# Minibinder design against the Nitrobacter citrate lyase acyl carrier protein

The target is the citrate lyase acyl carrier protein from Nitrobacter.

Target sequence: MSSWTLGARKPLQGDGLEIDITIDGGDPLTLDTLEAETLEAGLGKALAGIDNASGRISCVNAATQIIVAVDKVTVASLRYEKAERLRGHLKELLAGKGTEFSDSGAVEDQPHTSVP

Starting minibinder: MSKEEIIDYLEKIIATLFNIMIDIIDEMEENGLDDKDIKELIKYYKKLKKAIVKLIKEIRNSSS

Structure prediction before any mutation:
Amino acid sequence: MSSWTLGARKPLQGDGLEIDITIDGGDPLTLDTLEAETLEAGLGKALAGIDNASGRISCVNAATQIIVAVDKVTVASLRYEKAERLRGHLKELLAGKGTEFSDSGAVEDQPHTSVP
Amino acid sequence: MSKEEIIDYLEKIIATLFNIMIDIIDEMEENGLDDKDIKELIKYYKKLKKAIVKLIKEIRNSSS
């Protein structure tokens, strides 16, 4: 059960955007524009079954989840649907379409077919 | 630990193995080691991952 928020801000100095990601209200992860592009591409590769690393970021397709690490430290364990939504919202932020997204709470895709 | 917690732990182990492999590849490249050795390391990672995925599937299929 996980949630995430995704926000973009202009840095105090420099160009581009800083992308903040939080998982379950934990410590925020801050990525610059290049790193956010790397994460978007890495999520795509991992969702297609290709474990990958580029720069600080790795995305691993483990049996039921995508495991995202930054600097070799796991920062997110995402069900595939949440990983797809995160990827989609990263694309929107990078394209300048909005500044904040979230994917709250419960495992929403479980209830209509799930048994506890 | 619940079944889901055990599976989550095993999945994080896969990611840890991947990151260790990347560190070793980086070191091999810095030392000018052969692409053949790097490809062999990747094969070992894939074997270990496959074994862990098989275990995860077995846990998911168990009644507990």

All structures and outcomes here are computed, so every statement about binding is a prediction rather than a measurement.

## Variant 1

Ile14Leu/Phe18Trp, both in the binder's first helix, has a strongly negative predicted effect. Phe18 lies across target Asp51, Asn52, Ala53, Ser58 and Val60. Tryptophan gains a hydrogen bond to the Asn52 backbone but loses Ala53 and Ser58, suggesting a poorer fit to this patch. Leu14 settles against target Ala62, while binder Asp8 loses its hydrogen bond to target Gln65. The starting sequence remains the working design.

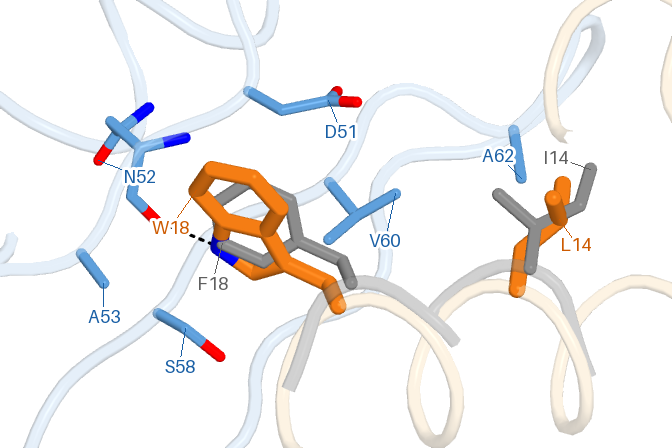
Phe18Trp and Ile14Leu near target Asn52, Val60 and Ala62, with old side chains gray, new ones orange and target residues blue. The close-ups each come from a single predicted structure, whose polar contacts are dashed; the text follows the consensus of the predictions, so the two can differ.

## Variant 2

For Asp8Ser/Glu11Asp/Ile22Met/Lys49Tyr, the predicted effect is large and negative. No reliable binding mode emerges, so only the old contacts can guide us. Binder Glu11 hydrogen-bonds to the target's Ala63–Gln65 loop, and Lys49, in the second helix, forms a salt bridge with target Asp51. Aspartate has less reach and tyrosine no positive charge, so both anchors may suffer.

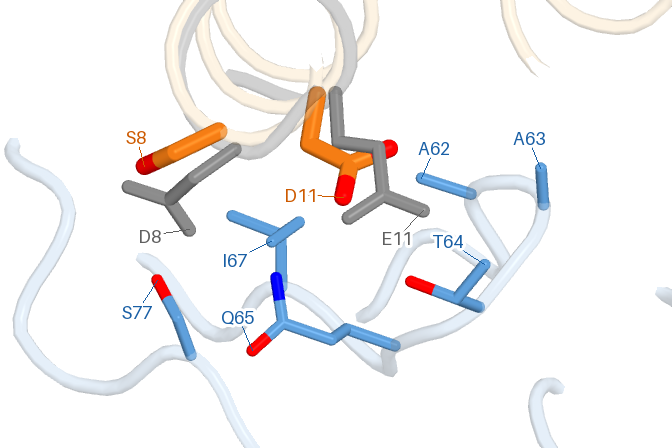
Glu11Asp and Asp8Ser beside target Ala62 to Gln65, overlaid on the earlier design's pose.

## Variant 3

Ile7Leu/Glu11Gln/Phe18Lys/Ile56Glu also has a strongly negative predicted effect. The complex cannot be placed with confidence. Charges replace hydrophobic side chains at binder Phe18, which covers target Ala53 and Val60, and Ile56, which rests against target Ala63. Burying either charge would probably be costly.

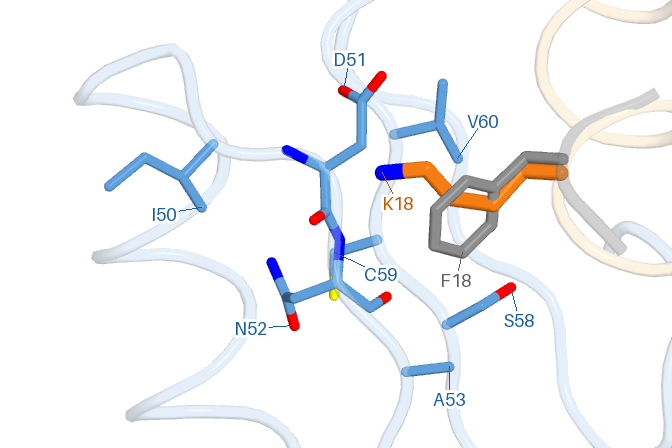
Phe18Lys near target Asp51, Ala53 and Val60, overlaid on the earlier design's pose.

## Variant 4

With Asp8Tyr/Lys49Met, the predicted effect is sharply negative. Again the binder's position is uncertain. Methionine keeps roughly lysine's length but lacks the amino group that engages target Asp51 and the Asn61 backbone. Tyr8 also replaces the aspartate bonded to target Gln65, so either edit could be responsible.

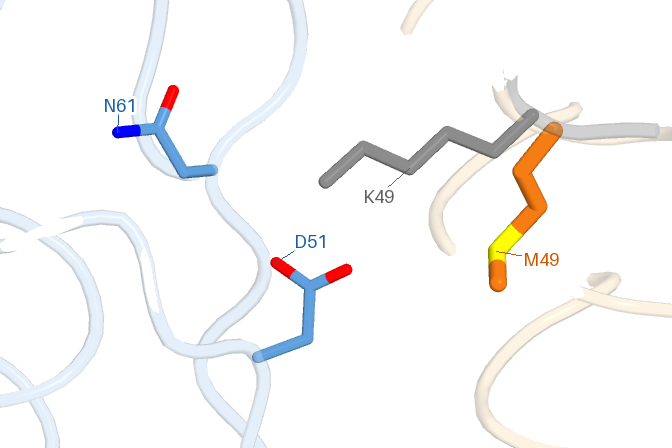
Lys49Met with target Asp51 and Asn61, overlaid on the earlier design's pose.

## Variant 5

The predicted effect of Lys12Leu/Ile14Leu is negative. Binder Lys12 only grazes target Thr74 and Ser77, and leucine adds nothing there. Leu14 meets target Ala62 more firmly than isoleucine does, but binder Asp8 loses Gln65, as in variant 1. The shared leucine may shift the helix, though it is never tested alone.

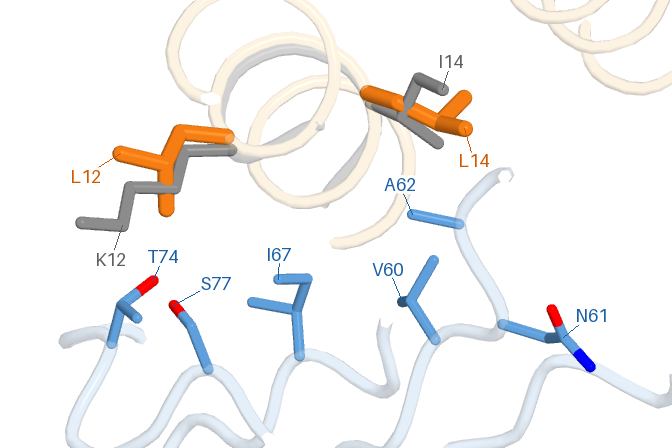
Ile14Leu and Lys12Leu near target Val60, Ala62, Thr74 and Ser77.

## Variant 6

Glu11Met/Tyr45Phe gives a large negative predicted effect. Met11 touches target Ala62, Gln65 and Ile67 but makes none of glutamate's hydrogen bonds. In the second helix, Phe45 lacks the hydroxyl that bonds to target Asp51. Polar contacts thus disappear at separate sites, with apparently little in return.

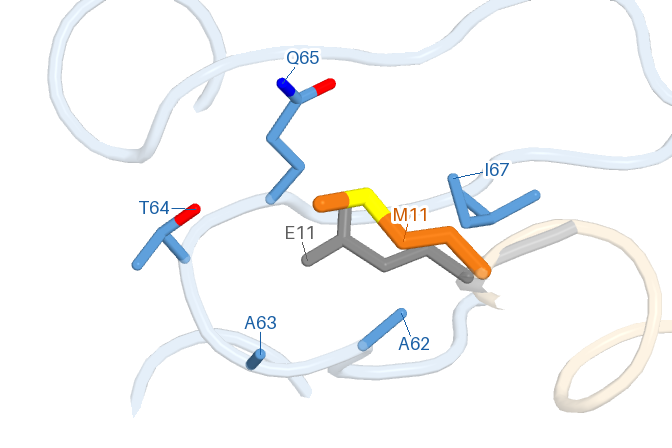
Glu11Met beside target Ala62 to Gln65 and Ile67.

## Variant 7

Glu11Asn/Ile22Leu is strongly negative in its predicted effect. The shorter Asn11 still hydrogen-bonds to target Thr64 and the Ala63 backbone, but both it and binder Asp8 lose their bonds to target Gln65. Leu22 preserves the contact with target Ala53. A new salt bridge from binder Asp26 to target Lys72 does not appear to compensate.

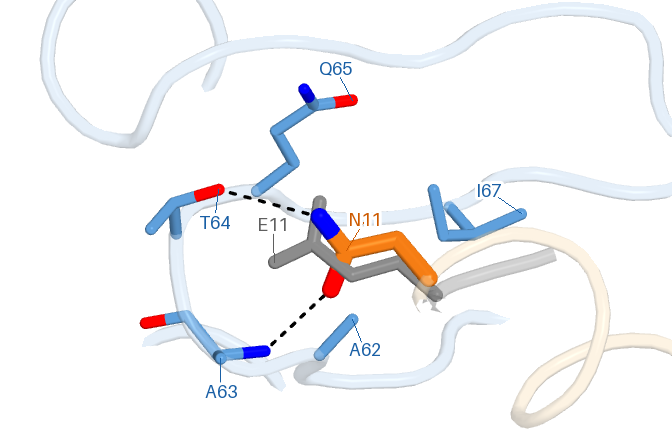
Glu11Asn beside target Ala63, Thr64 and Gln65.

## Variant 8

For Phe18Lys/Asp23Ile, the predicted effect is heavily negative. No dependable pose is found. Lysine might seem a partner for target Asp51, but it gives up the ring covering the neighbouring strands. Isoleucine also removes binder Asp23's salt bridge with target Lys72.

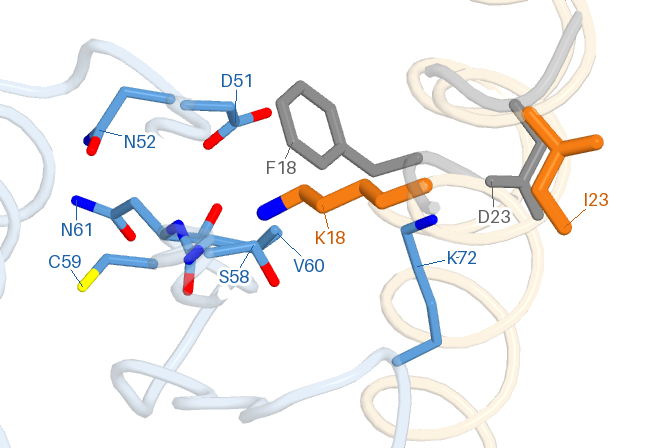
Phe18Lys and Asp23Ile near target Asp51, Val60 and Lys72, overlaid on the earlier design's pose.

## Variant 9

Ile7Met/Glu11Lys has a large negative predicted effect. Lys11 still bonds to target Thr64 and the Ala63 backbone, yet the hydrogen bonds from binder positions 8 and 11 to target Gln65 vanish. Met7 finds no lasting partner, and binder Arg60 leaves target Thr64. The hold on this loop appears looser.

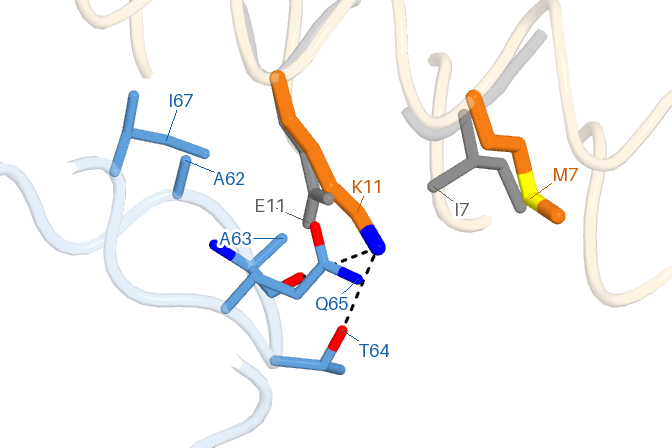
Glu11Lys and Ile7Met beside target Ala63, Thr64 and Gln65.

## Variant 10

The predicted effect of Ile7Gln/Lys12His/Ile22Met/Asp23Glu is neutral. Gln7 gains a hydrogen bond to target Thr64, and His12 touches target Ile67 and bonds to Ser77. Met22 keeps target Ala53, while Glu23 rests against target Lys72 without the salt bridge. Gains and losses may cancel, and the starting sequence stays as the working design.

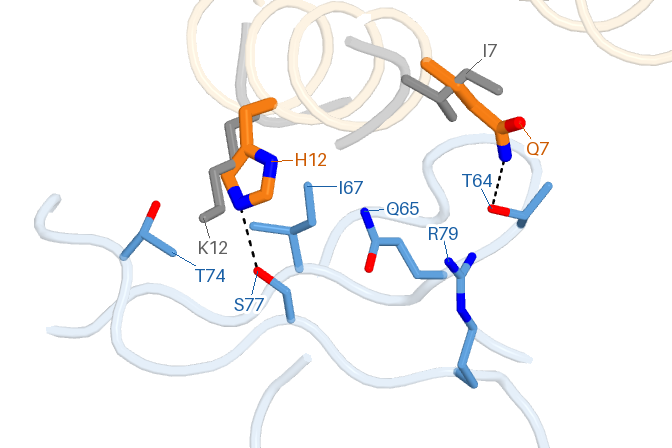
Lys12His and Ile7Gln near target Thr64, Ile67 and Ser77.

## Variant 11

With Glu11Asp/Phe18Tyr/Ile22Leu/Lys49Gln, the predicted effect is strongly negative. The binding mode is unresolved. Each edit looks modest, but together they shorten the side chain facing target Thr64, add a hydroxyl to the ring over target Val60 and remove the charge paired with target Asp51.

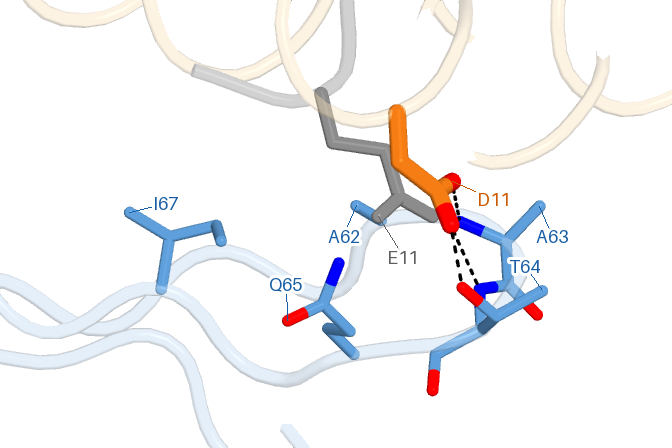
Glu11Asp beside target Ala62 to Gln65.

## Variant 12

Asp8Thr/Ala15Trp has a negative predicted effect. Trp15 keeps alanine's contacts with target Val60 and Ile67 and extends to Ala69 and Lys72. However, binder Asn19, a helical turn away, loses target Ser58 and Lys72, perhaps crowded out by the indole. Thr8 also fails to hold target Gln65.

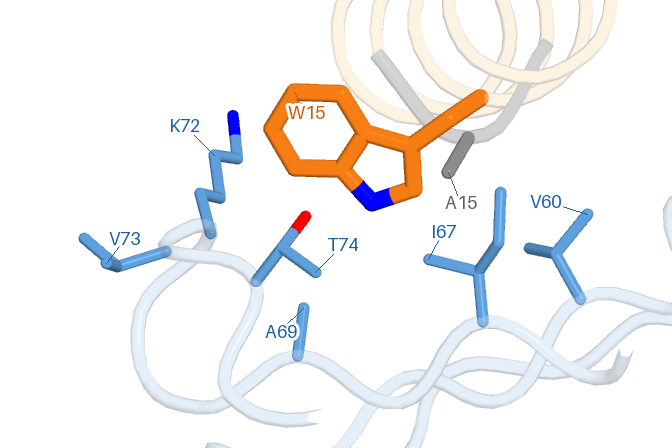
Ala15Trp near target Val60, Ile67, Ala69 and Lys72.

## Variant 13

For Glu11Leu/Asp23Tyr, the predicted effect is negative and large. Leu11 lies against target Gln65 and Ile67 without hydrogen bonding, and Tyr23 abandons target Lys72. Contacts also rearrange elsewhere, with binder Asp8 losing target Gln65 and Ile56 losing Ala63, which suggests the helices sit differently.

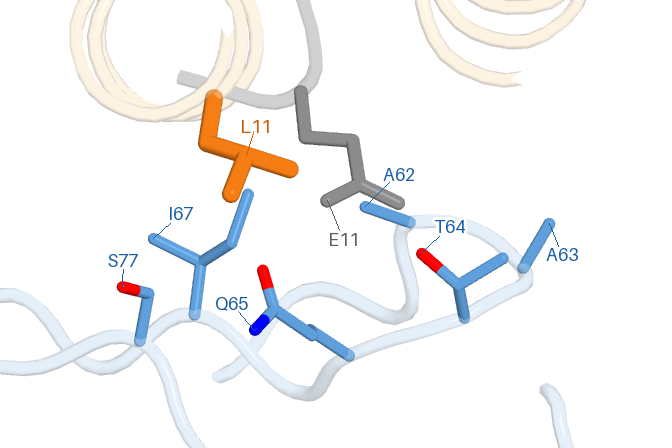
Glu11Leu beside target Thr64, Gln65 and Ile67.

## Variant 14

Glu11Tyr/Asp23Asn/Lys49Arg/Ile56Gly produces a strongly negative predicted effect. Arg49 preserves lysine's bonds to target Asp51 and Asn61, and Asn23 hydrogen-bonds to target Lys72. The likelier trouble is at the target's Ala62–Gln65 loop, where Tyr11 makes no hydrogen bonds and Gly56 loses Ala63. Glycine may also destabilize the second helix.

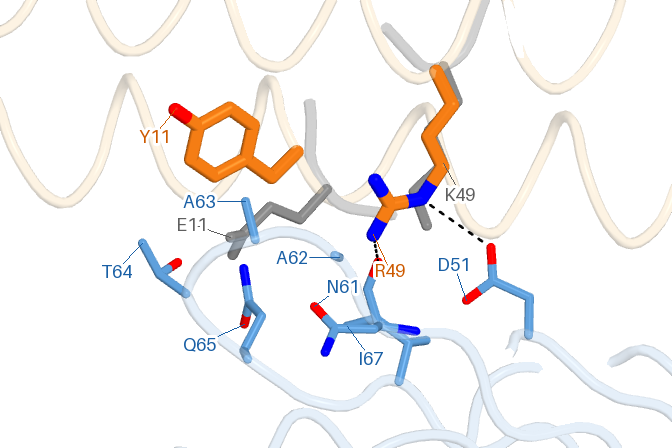
Glu11Tyr and Lys49Arg near target Asp51, Asn61 and Ala62 to Thr64.

## Variant 15

Lys12Gln/Asn19Met/Asp23Ser/Arg60Lys has a positive predicted effect. Gln12 turns a glancing contact into a hydrogen bond with target Ser77. Met19 gives up asparagine's bond to target Ser58 and lies against Ala69 and Lys72, where a flexible nonpolar chain plausibly fits well. Ser23 cannot form the salt bridge to Lys72, but binder Asp26 takes it over, and Lys60 keeps target Thr64. Their contributions cannot be separated, and all four edits enter the working design.

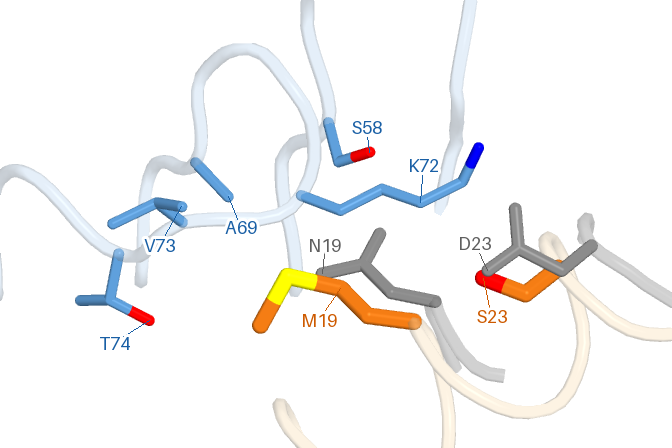
Asn19Met and Asp23Ser near target Ser58, Ala69 and Lys72.

## Variant 16

On the new working design, Asp8Leu/Gln12Val/Ala15Trp/Met19Trp has a large negative predicted effect. No trustworthy pose results. Leu8 and Val12 cannot make their predecessors' hydrogen bonds to target Gln65 and Ser77, and tryptophans on successive turns may crowd the target strand bearing Ile67 and Ala69.

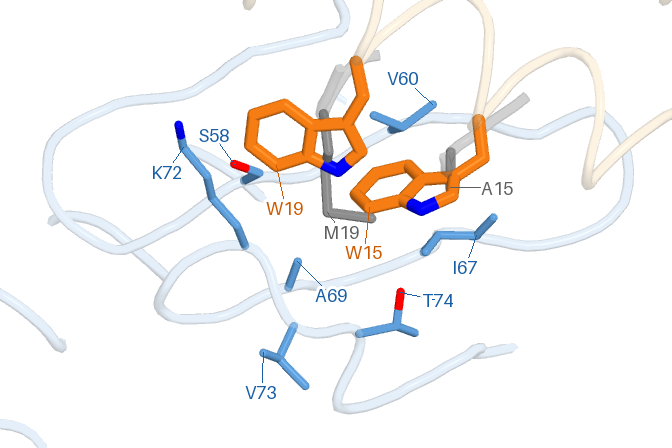
Ala15Trp and Met19Trp near target Ile67, Ala69 and Lys72, overlaid on the earlier design's pose.

## Variant 17

The predicted effect of Asp8His/Glu11Ser is negative. His8 retains the hydrogen bond to target Gln65. Ser11 bonds to the target's Ala62 backbone but loses glutamate's bonds to Thr64 and Gln65, possibly a poor exchange. Neither edit is kept.

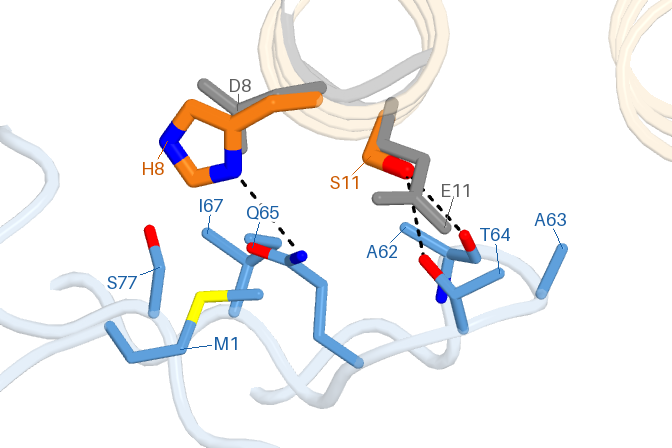
Glu11Ser and Asp8His beside target Ala62, Thr64 and Gln65.

## Variant 18

With Glu11Ala/Lys57Tyr, the predicted effect is positive. Ala11 gives up all of glutamate's hydrogen bonds and simply touches target Gln65. In the second helix, Lys57 has no stable partner, whereas Tyr57 lies against target Ala63 and hydrogen-bonds to its backbone. Glu11 is therefore replaceable here, perhaps because tyrosine holds the same loop while alanine leaves the Asp8–Gln65 bond undisturbed. Neither edit is tested alone, and both join the working design.

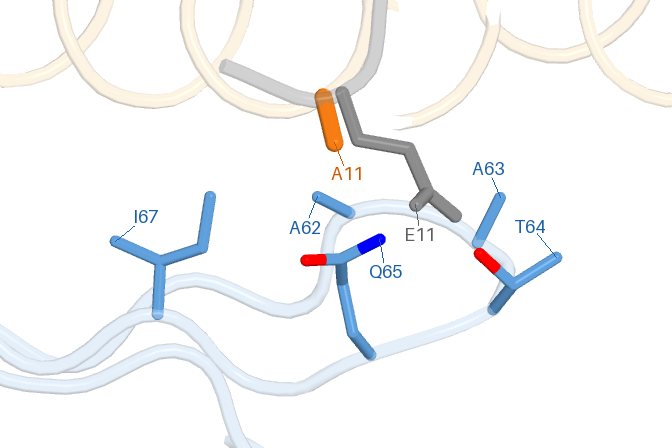
Glu11Ala beside target Ala63, Thr64 and Gln65.

## Variant 19

Gln12His/Phe18Tyr/Tyr45Phe/Lys49Glu has a strongly negative predicted effect. Phe45 loses the hydrogen bond to target Asp51, and Glu49 replaces the salt bridge with a nearby like charge, which probably repels. His12 loses the bond that glutamine now makes to target Thr74. Tyr18 gains bonds to the target's Asn52 and Ala53 backbone, but the combination is not kept.

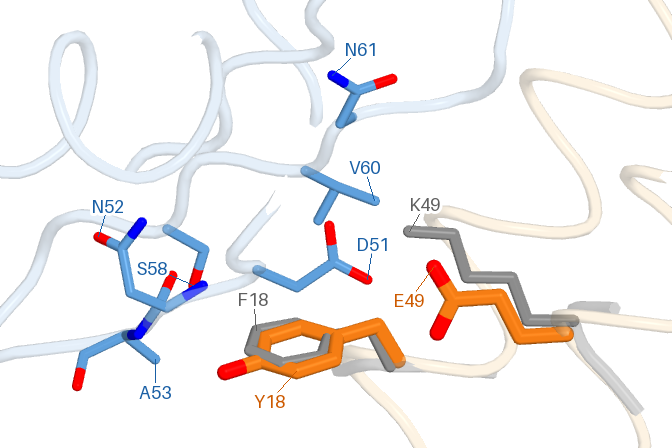
Phe18Tyr and Lys49Glu near target Asp51, Asn52, Ala53 and Asn61.

## The final design and what the target favors

Variant 18 is the best design overall, carrying Glu11Ala/Lys12Gln/Asn19Met/Asp23Ser/Lys57Tyr/Arg60Lys. Its modelled interface is confident, and it is predicted to bind better than the start.

Final sequence: MSKEEIIDYLAQIIATLFMIMISIIDEMEENGLDDKDIKELIKYYKKLKKAIVKLIYEIKNSSS

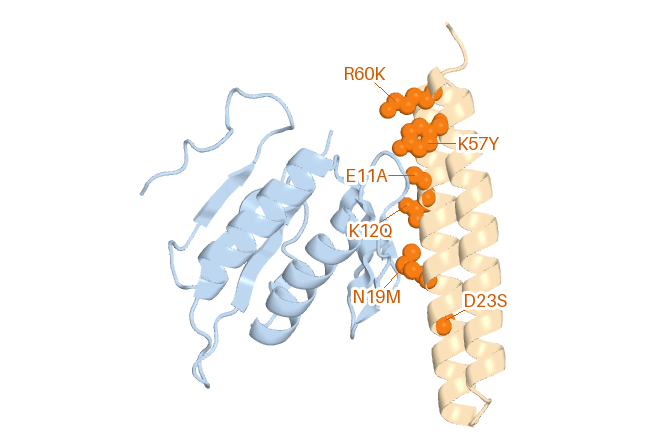
The final complex, with the target pale blue, the binder pale orange and side chains that differ from the start as orange spheres.

The predictions favor a nonpolar face on the binder's first helix, laid across the target's strands: Phe18 over Ala53 and Val60, a small Ala15 against Val60 and Ile67, Met19 against Ala69 and Lys72, and Ile22 against Ala53. Polar contacts flank it. Target Asp51 takes a hydroxyl from binder Tyr45 and a positive charge from Lys49, while binder Glu4, Asp8 and Gln12 engage target Arg79, Gln65 and Thr74, respectively.

The target's Ala62–Gln65 loop appears to want both nonpolar cover and a hydrogen-bonding partner. Binder Ile14, Val53 and Ile56 supply the cover, and either Glu11 or Tyr57 paired with Ala11 supplies the partner.

Although edits always come in combination, the predictions argue against replacing binder Phe18, putting tryptophan at 15, removing the positive charge at 49, trading Ile56 for glycine or glutamate, or disturbing the hydrogen bond from binder position 8 to target Gln65.